The target is bacterial dephospho-CoA kinase.

Target sequence: MSYIVALTGGIGSGKSTVSDAFSRLGVPVVDADIIARQVVKPGTVALQQIAQHFGSSILLADGSLDRKKLRAKIFSDPDEKQWLNRLLHPLIQQQTQQQISSIKAPYLLWVVPLLVENNLCWRQIGY

Starting minibinder sequence: SSEEEKGALAFAKAFVKSFPEFVKKNKGKSKKEAIKDLKKLFAKIFKKASPSEQKVMKKEMKIILESFKKQQ

Modelled complex:
């Protein structure tokens, strides 16, 4: 089993300078932000459920999720935020565990959003 | 910034160089023993770094240590 080294993904930009340096040195990376985007790509059941719940206006012309509009809809509505979290968190957890288990290396990086506010990131890998 | 990039690369290089041996040495050890050894490793990396590199390293070292406390 690989050691899991958690790093922040950076604020606002989605990438930290440190995680990029590790990746350039060949360390396997499991990126929580990339996984979060993968689970709602066009063609996924999750995106279909989001569009059904919020209306098709949540989609961009190319069929992808309008993340800015989604964030606006959940910003001050705790019930909608909870609905979205209940949908997405199991999918992110499953994908994270699958990617971690497929890595054959002494250690890997798990790049997560800022940890200050959200214990949920630790739960994504069973903590 | 260019200084942030230099500090990040310095940390990553030092970590990549020394962490594989840390993993081997600490396999089968208690979490408490592994954290003690990791703190010693980080102290060595931190001591050799410039003040601007240390600023970058301090944040990431704290996060890595917290991650190890939560792993089984």

Every structure, and every verdict on binding, is computed rather than measured.

Is the Glu53Asp variant predicted to bind worse than the starting binder? Yes, worse. This position in the binder's third helix has no steady target contact with either acidic side chain, so the contacts do not explain the decline. The starting binder remains the working design.

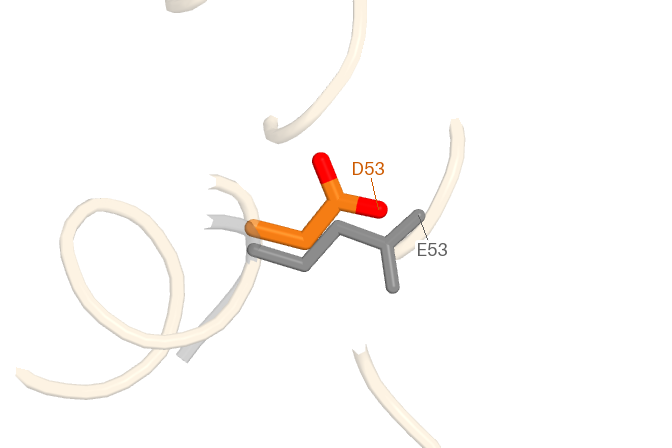
Glu53Asp, with the old side chain gray and the new one orange; target residues, blue elsewhere, are too distant to appear. Here and below, any dashes link polar atoms that lie close in one sampled model; the discussion ignores those that don't recur across predictions.

Does Val16Trp/Gln71Tyr improve predicted binding? No, it is a large regression. Binder Val16, in the first helix, rests against target Phe22 and Leu25, while Gln71, in the binder's tail, hydrogen-bonds to the backbone of target Ile4. The variant cannot be placed reliably on the target, and this design does not separate the two edits.

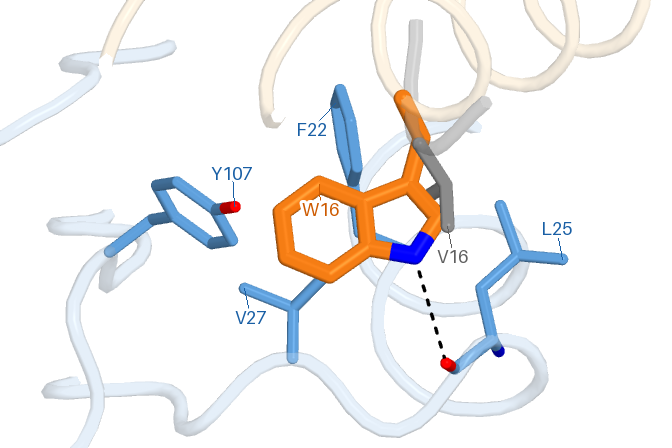
Val16Trp with target Phe22, Leu25, Val27 and Tyr107.

Is it fair to say that Glu5Gln/Lys27Val outperforms the working design? No, it is predicted to underperform. Binder Glu5, in the first helix, and Lys27, in a loop, only graze target Thr17 and Tyr3, respectively. The variant's placement is uncertain, and such faint contacts offer little explanation.

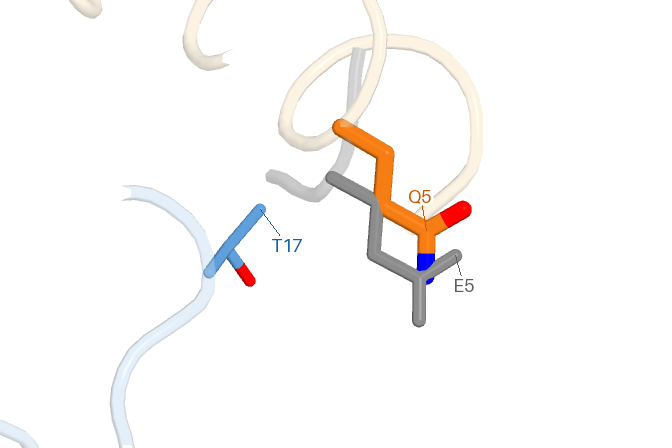
Glu5Gln with target Thr17.

Should we expect Leu9Met/Ile63Ser to boost binding? Yes, a boost is predicted. In the binder's first helix, Leu9 only brushes target Ala21, whereas Met9 lies against Ala21 and Leu25. In its third helix, Ser63 replaces isoleucine's packing against target Thr8 with hydrogen bonds to that residue, including its backbone. Either the longer reach or the new hydroxyl could be responsible. Elsewhere, the binder's own Phe22 gains contact with target Tyr3, and its Gln71 loses the bond to target Ile4. Both edits enter the working design.

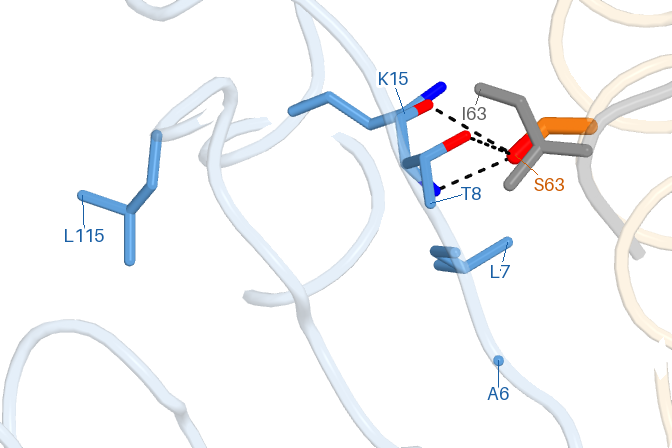
Ile63Ser with target Ala6, Leu7 and Thr8.

Would Val23Met hurt how the binder sticks? No, it is predicted to help. Val23, in the binder's first helix, reaches only target Tyr3, while methionine also meets Pro106 and Tyr107. The longer, flexible nonpolar chain probably fits these rings better, although binder Phe22 loses its contact with target Tyr3. The edit is kept.

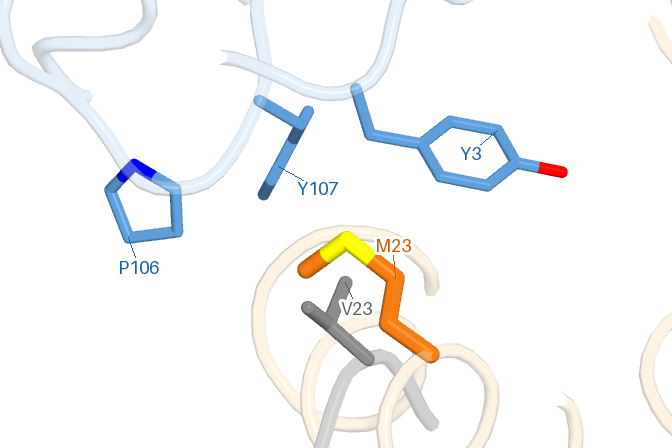
Val23Met with target Tyr3, Pro106 and Tyr107.

Is Phe15Tyr/Phe19His expected to bind less or more avidly than the working design? Far less avidly. Between them, these first-helix phenylalanines cover target Tyr3, Val5, Phe22 and Tyr107, and the variant has no dependable pose. Both replacements are aromatic, which suggests that added polarity at one or both sites suits this hydrophobic surface poorly.

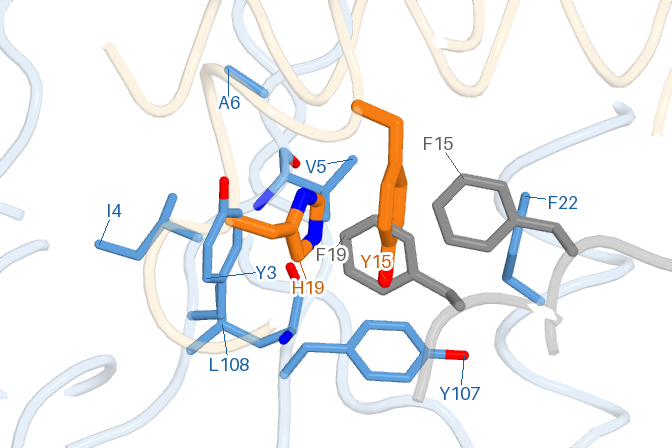
Phe15Tyr/Phe19His laid onto the working design's pose, with target Tyr3, Val5, Phe22 and Tyr107.

Is Glu4Arg predicted to bind worse? No, about equally. Either side chain, near the start of the binder's first helix, only skims target Thr17, which may be why reversing the charge matters little. The binder keeps Glu4.

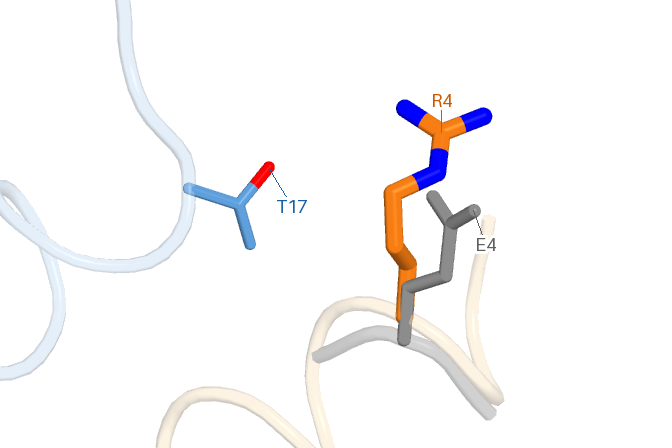
Glu4Arg with target Thr17.

Does Phe11Asn/Ser63Gln represent an improvement in modelled binding? No, a large regression. Binder Phe11 presses against target Phe22, and binder Ser63 hydrogen-bonds to target Thr8. No reliable pose emerges for the variant. Losing the ring, lengthening the hydrogen-bonding side chain, or both could be the cause.

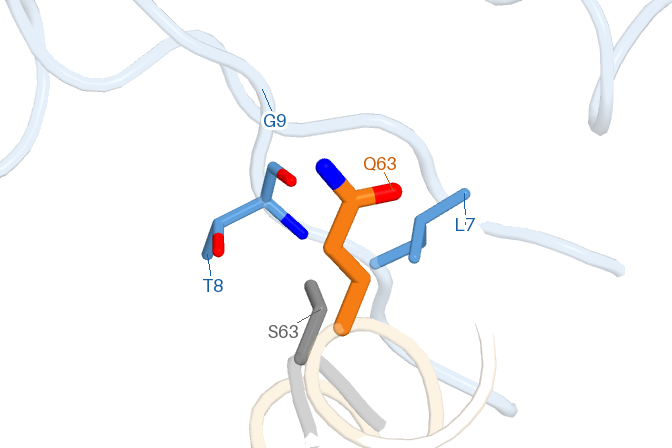
Ser63Gln laid onto the working design's pose, with target Leu7, Thr8 and Gly9.

Can we say that Ile64Gln/Phe68Ile outperforms the working design? No, its predicted binding is far weaker. In the binder's third helix, Ile64 contacts target Val5 and Leu7, and Phe68 contacts target Tyr3. Glutamine scarcely reaches Leu7, the new isoleucine holds no steady contact, and binder Ser63 loses a bond to target Thr8. This target strand seems to need nonpolar side chains with enough reach.

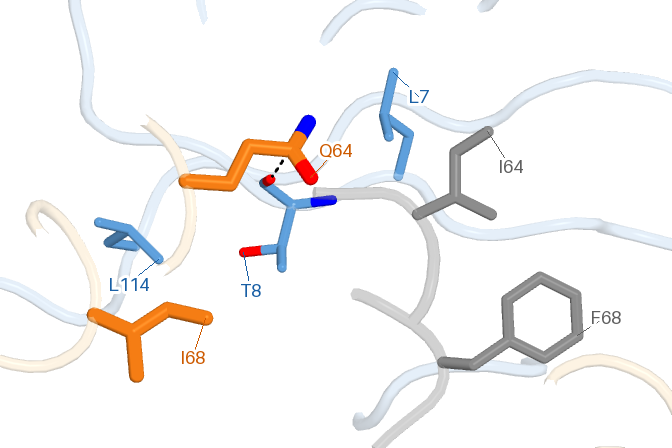
Ile64Gln/Phe68Ile, with the old binder laid onto the new pose, beside target Leu7, Thr8 and Leu114.

Should we expect Lys58Leu/Glu60Trp to boost binding? Yes, the prediction is a gain. Both sites lie in the binder's third helix. Glu60 touches only target Val18, whereas tryptophan spreads across target Leu7, Gly14 and Val18 and hydrogen-bonds to the loop backbone at Ser13 and Gly14. Binder Glu4 and Phe11 also gain contacts with target Thr17 and Val18, respectively. Position 58 has no steady contact either way, so the tryptophan is the likelier cause, though it is not tested alone. Both edits are carried forward.

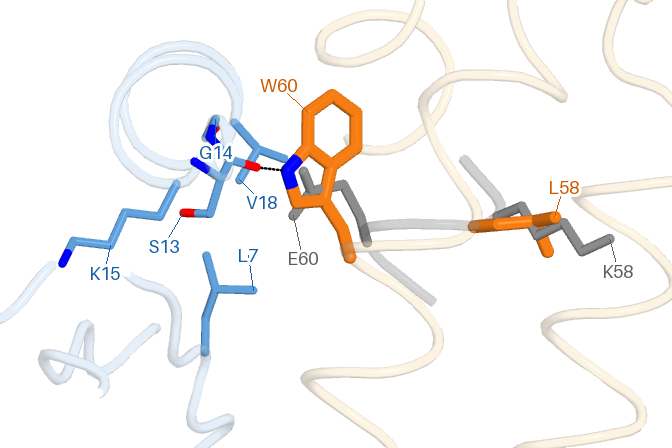
Lys58Leu/Glu60Trp with target Leu7, Ser13, Gly14 and Val18.

Would Trp60Glu/Gln71Asn hurt binding? Yes, it is predicted to hurt. Binder position 60 falls back to touching target Val18 alone, and neighboring Lys59 loses its hold on target Ser13. In the tail, asparagine contacts target Trp122 where glutamine meets Tyr127. The result fits a useful role for the tryptophan, although the tail edit may contribute.

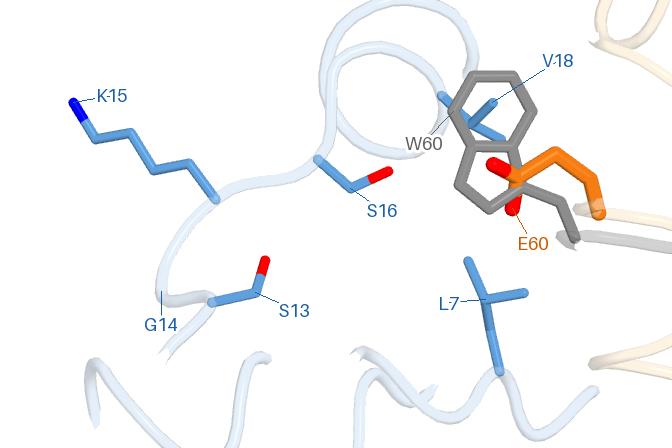
Trp60Glu with target Leu7, Ser13, Gly14 and Val18.

Is Val16Trp alone expected to bind less or more avidly? Far less avidly. Valine fits against target Phe22 and Leu25. Tryptophan keeps Phe22 but trades Leu25 for Val27 and Tyr107. Although binder Trp60 gains contacts, binder Phe11, Phe15 and Met23 lose target Val18, Tyr107 and Pro106, respectively. The bulky ring probably disturbs how the first helix sits.

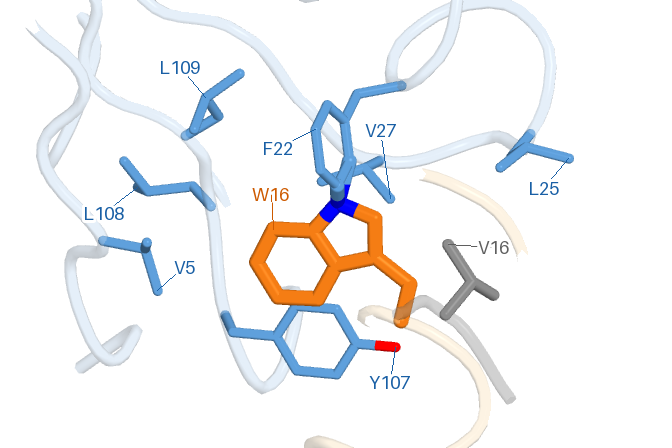
Val16Trp with target Val5, Phe22, Leu25, Val27 and Tyr107.

Is Phe15Lys/Phe19Trp predicted to bind worse? Yes, far worse. Both binder phenylalanines lie against target Val5 and Tyr107, and without them the placement is uncertain. Lysine may bring a charge onto a nonpolar surface, and tryptophan may be too large, but neither effect is isolated.

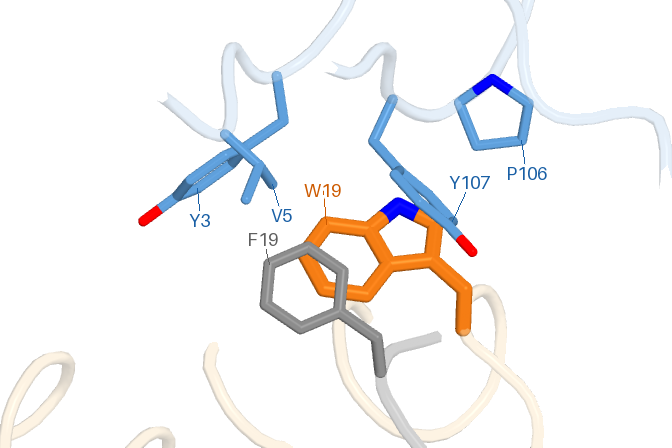
Phe19Trp laid onto the working design's pose, with target Tyr3, Val5, Pro106 and Tyr107.

Does Gln71Tyr alone improve predicted binding? No, it is neither better nor worse. This tail position exchanges target Tyr127 for Trp110, binder Gln72 gains a bond to the backbone of target Ile4, and binder Trp60 loses packing against target Gly14. Gln71 stays. The two single edits together suggest that Val16Trp accounts for the decline with Val16Trp/Gln71Tyr.

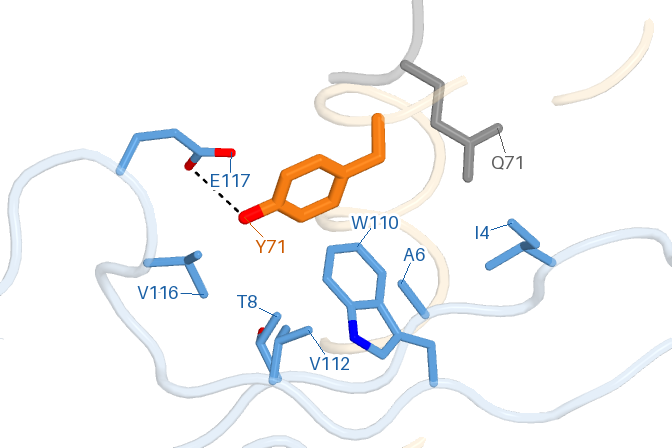
Gln71Tyr with target Ile4, Ala6 and Trp110.

Is it fair to say that Met9Gln/Phe11Ile outperforms the working design? No, it is predicted to fall far short. Binder Met9 lies along target Ala21, Arg24 and Leu25, and binder Phe11 covers target Val18 and Phe22. Their replacements make only glancing contact, and binder Trp60 loses its bond to target Ser13. Looser packing of the first helix is a plausible cause.

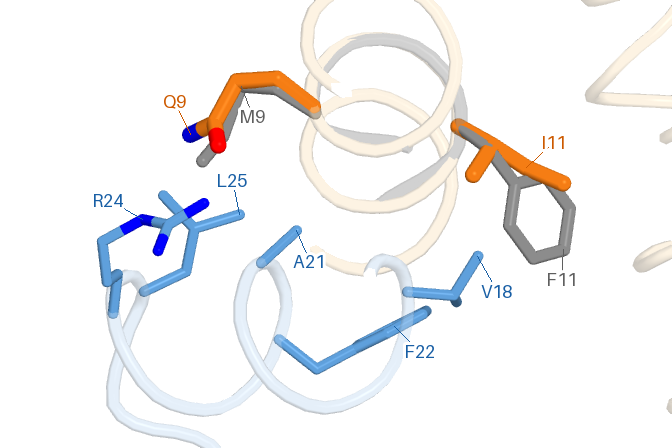
Met9Gln/Phe11Ile with target Val18, Ala21, Phe22, Arg24 and Leu25.

Should we expect Phe11His to boost binding? No, expect a steep decline. Histidine keeps neither of phenylalanine's contacts with target Val18 and Phe22. The binder shifts, and its Ala8 leaves target Thr17 and Val18. This single edit suggests that a smaller, more polar ring cannot stand in for phenylalanine here.

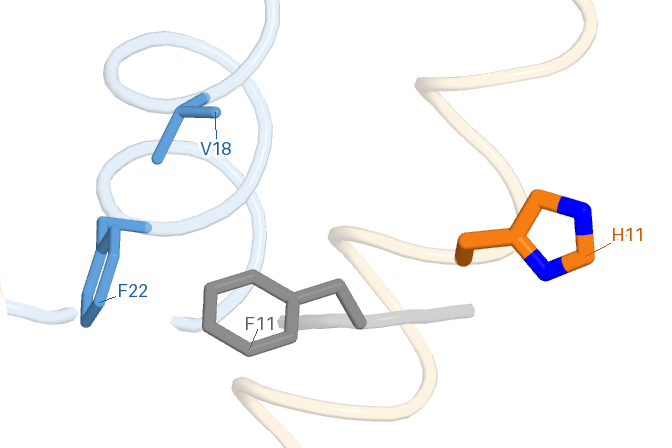
Phe11His with target Val18 and Phe22.

Would Lys70Ile/Gln71Ile hurt binding? Yes, it is predicted to. Binder Lys70, ending the third helix, grazes target Trp122, and binder Gln71 touches target Tyr127. The isoleucines instead meet target Tyr3 and Ile4, with a backbone-to-backbone hydrogen bond to the latter. However, the pose moves, separating binder Phe11 from target Val18 and breaking the bond from binder Lys59 to target Ser13. The losses apparently outweigh the gains.

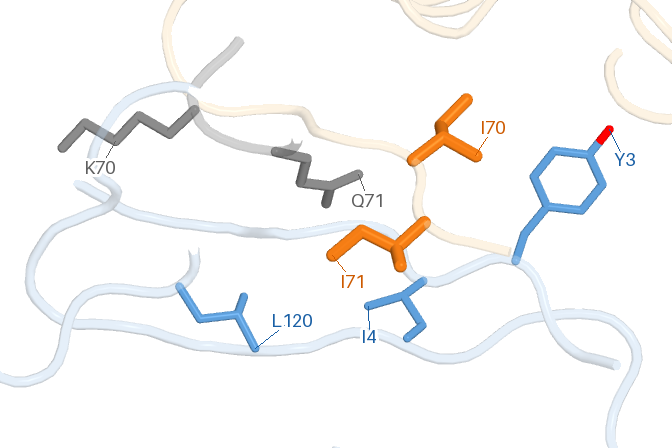
Lys70Ile/Gln71Ile, with the old binder laid onto the new pose, beside target Tyr3, Ile4 and Leu120.

Is Phe19Ile/Met23Phe expected to bind less or more avidly? Less avidly. Both binder positions keep target Tyr107, but the first loses target Tyr3 and Val5 and the second loses Pro106. Binder Phe68 also leaves target Tyr3. The replacements are still hydrophobic, so shape appears to matter too.

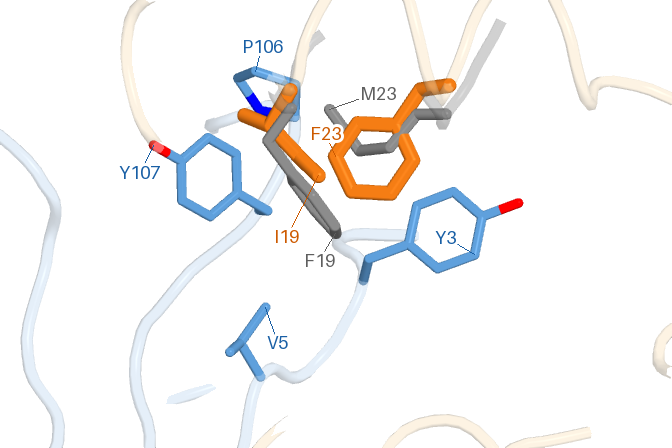
Phe19Ile/Met23Phe with target Tyr3, Val5, Pro106 and Tyr107.

Is Met9Lys/Phe19Leu predicted to bind worse? Yes, far worse, and with no trustworthy pose. Binder Met9 contacts target Ala21, Arg24 and Leu25, so lysine might be repelled by the arginine. Leucine may also cover target Tyr3, Val5 and Tyr107 less well than phenylalanine does. Either edit could be responsible.

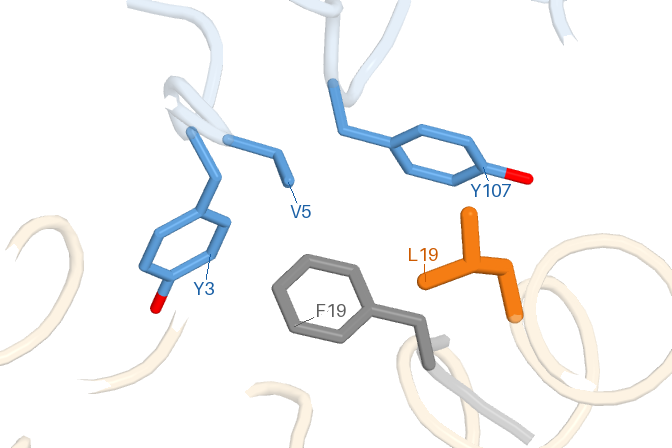
Phe19Leu with target Tyr3, Val5 and Tyr107.

The best design overall carries Leu9Met/Val23Met/Lys58Leu/Glu60Trp/Ile63Ser. It is predicted to bind far better than the starting binder, and its interface is modelled with confidence.

Final sequence: SSEEEKGAMAFAKAFVKSFPEFMKKNKGKSKKEAIKDLKKLFAKIFKKASPSEQKVMLKWMKSILESFKKQQ

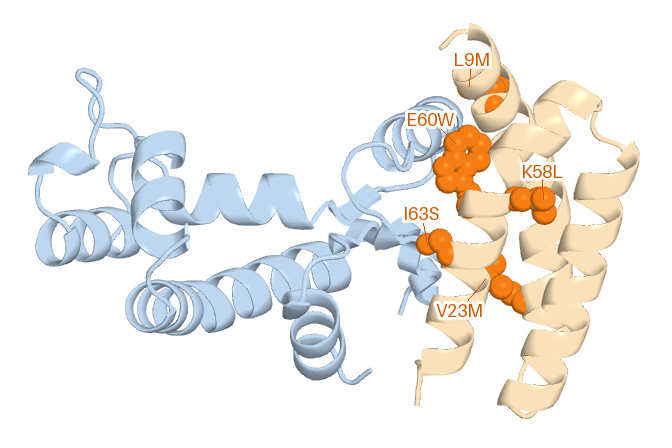
The final complex, with the target pale blue, the binder pale orange and side chains that differ from the start as orange spheres.

The predictions favor a binder whose first helix presents a closely fitted hydrophobic face. Binder Phe11 meets target Val18 and Phe22, while binder Phe15 and Phe19 cover target Val5 and Tyr107. A compact valine suits position 16. Flexible methionines suit position 9, reaching target Ala21, Arg24 and Leu25, and position 23, reaching target Tyr3, Pro106 and Tyr107.

On the third helix, they favor tryptophan at 60 against the target's Ser13–Gly14 loop, a small hydrogen-bonding serine at 63 beside target Thr8, and nonpolar Ile64 and Phe68 against target Val5 and Tyr3. Several of these preferences rest on paired edits. Binder positions 4 and 71 each tolerate the one substitution tried alone there. The predictions disfavor polar or charged replacements on the hydrophobic face, tryptophan's bulk at 16, trading interface phenylalanines for aliphatic side chains, and new contacts that come at the cost of the first helix's packing.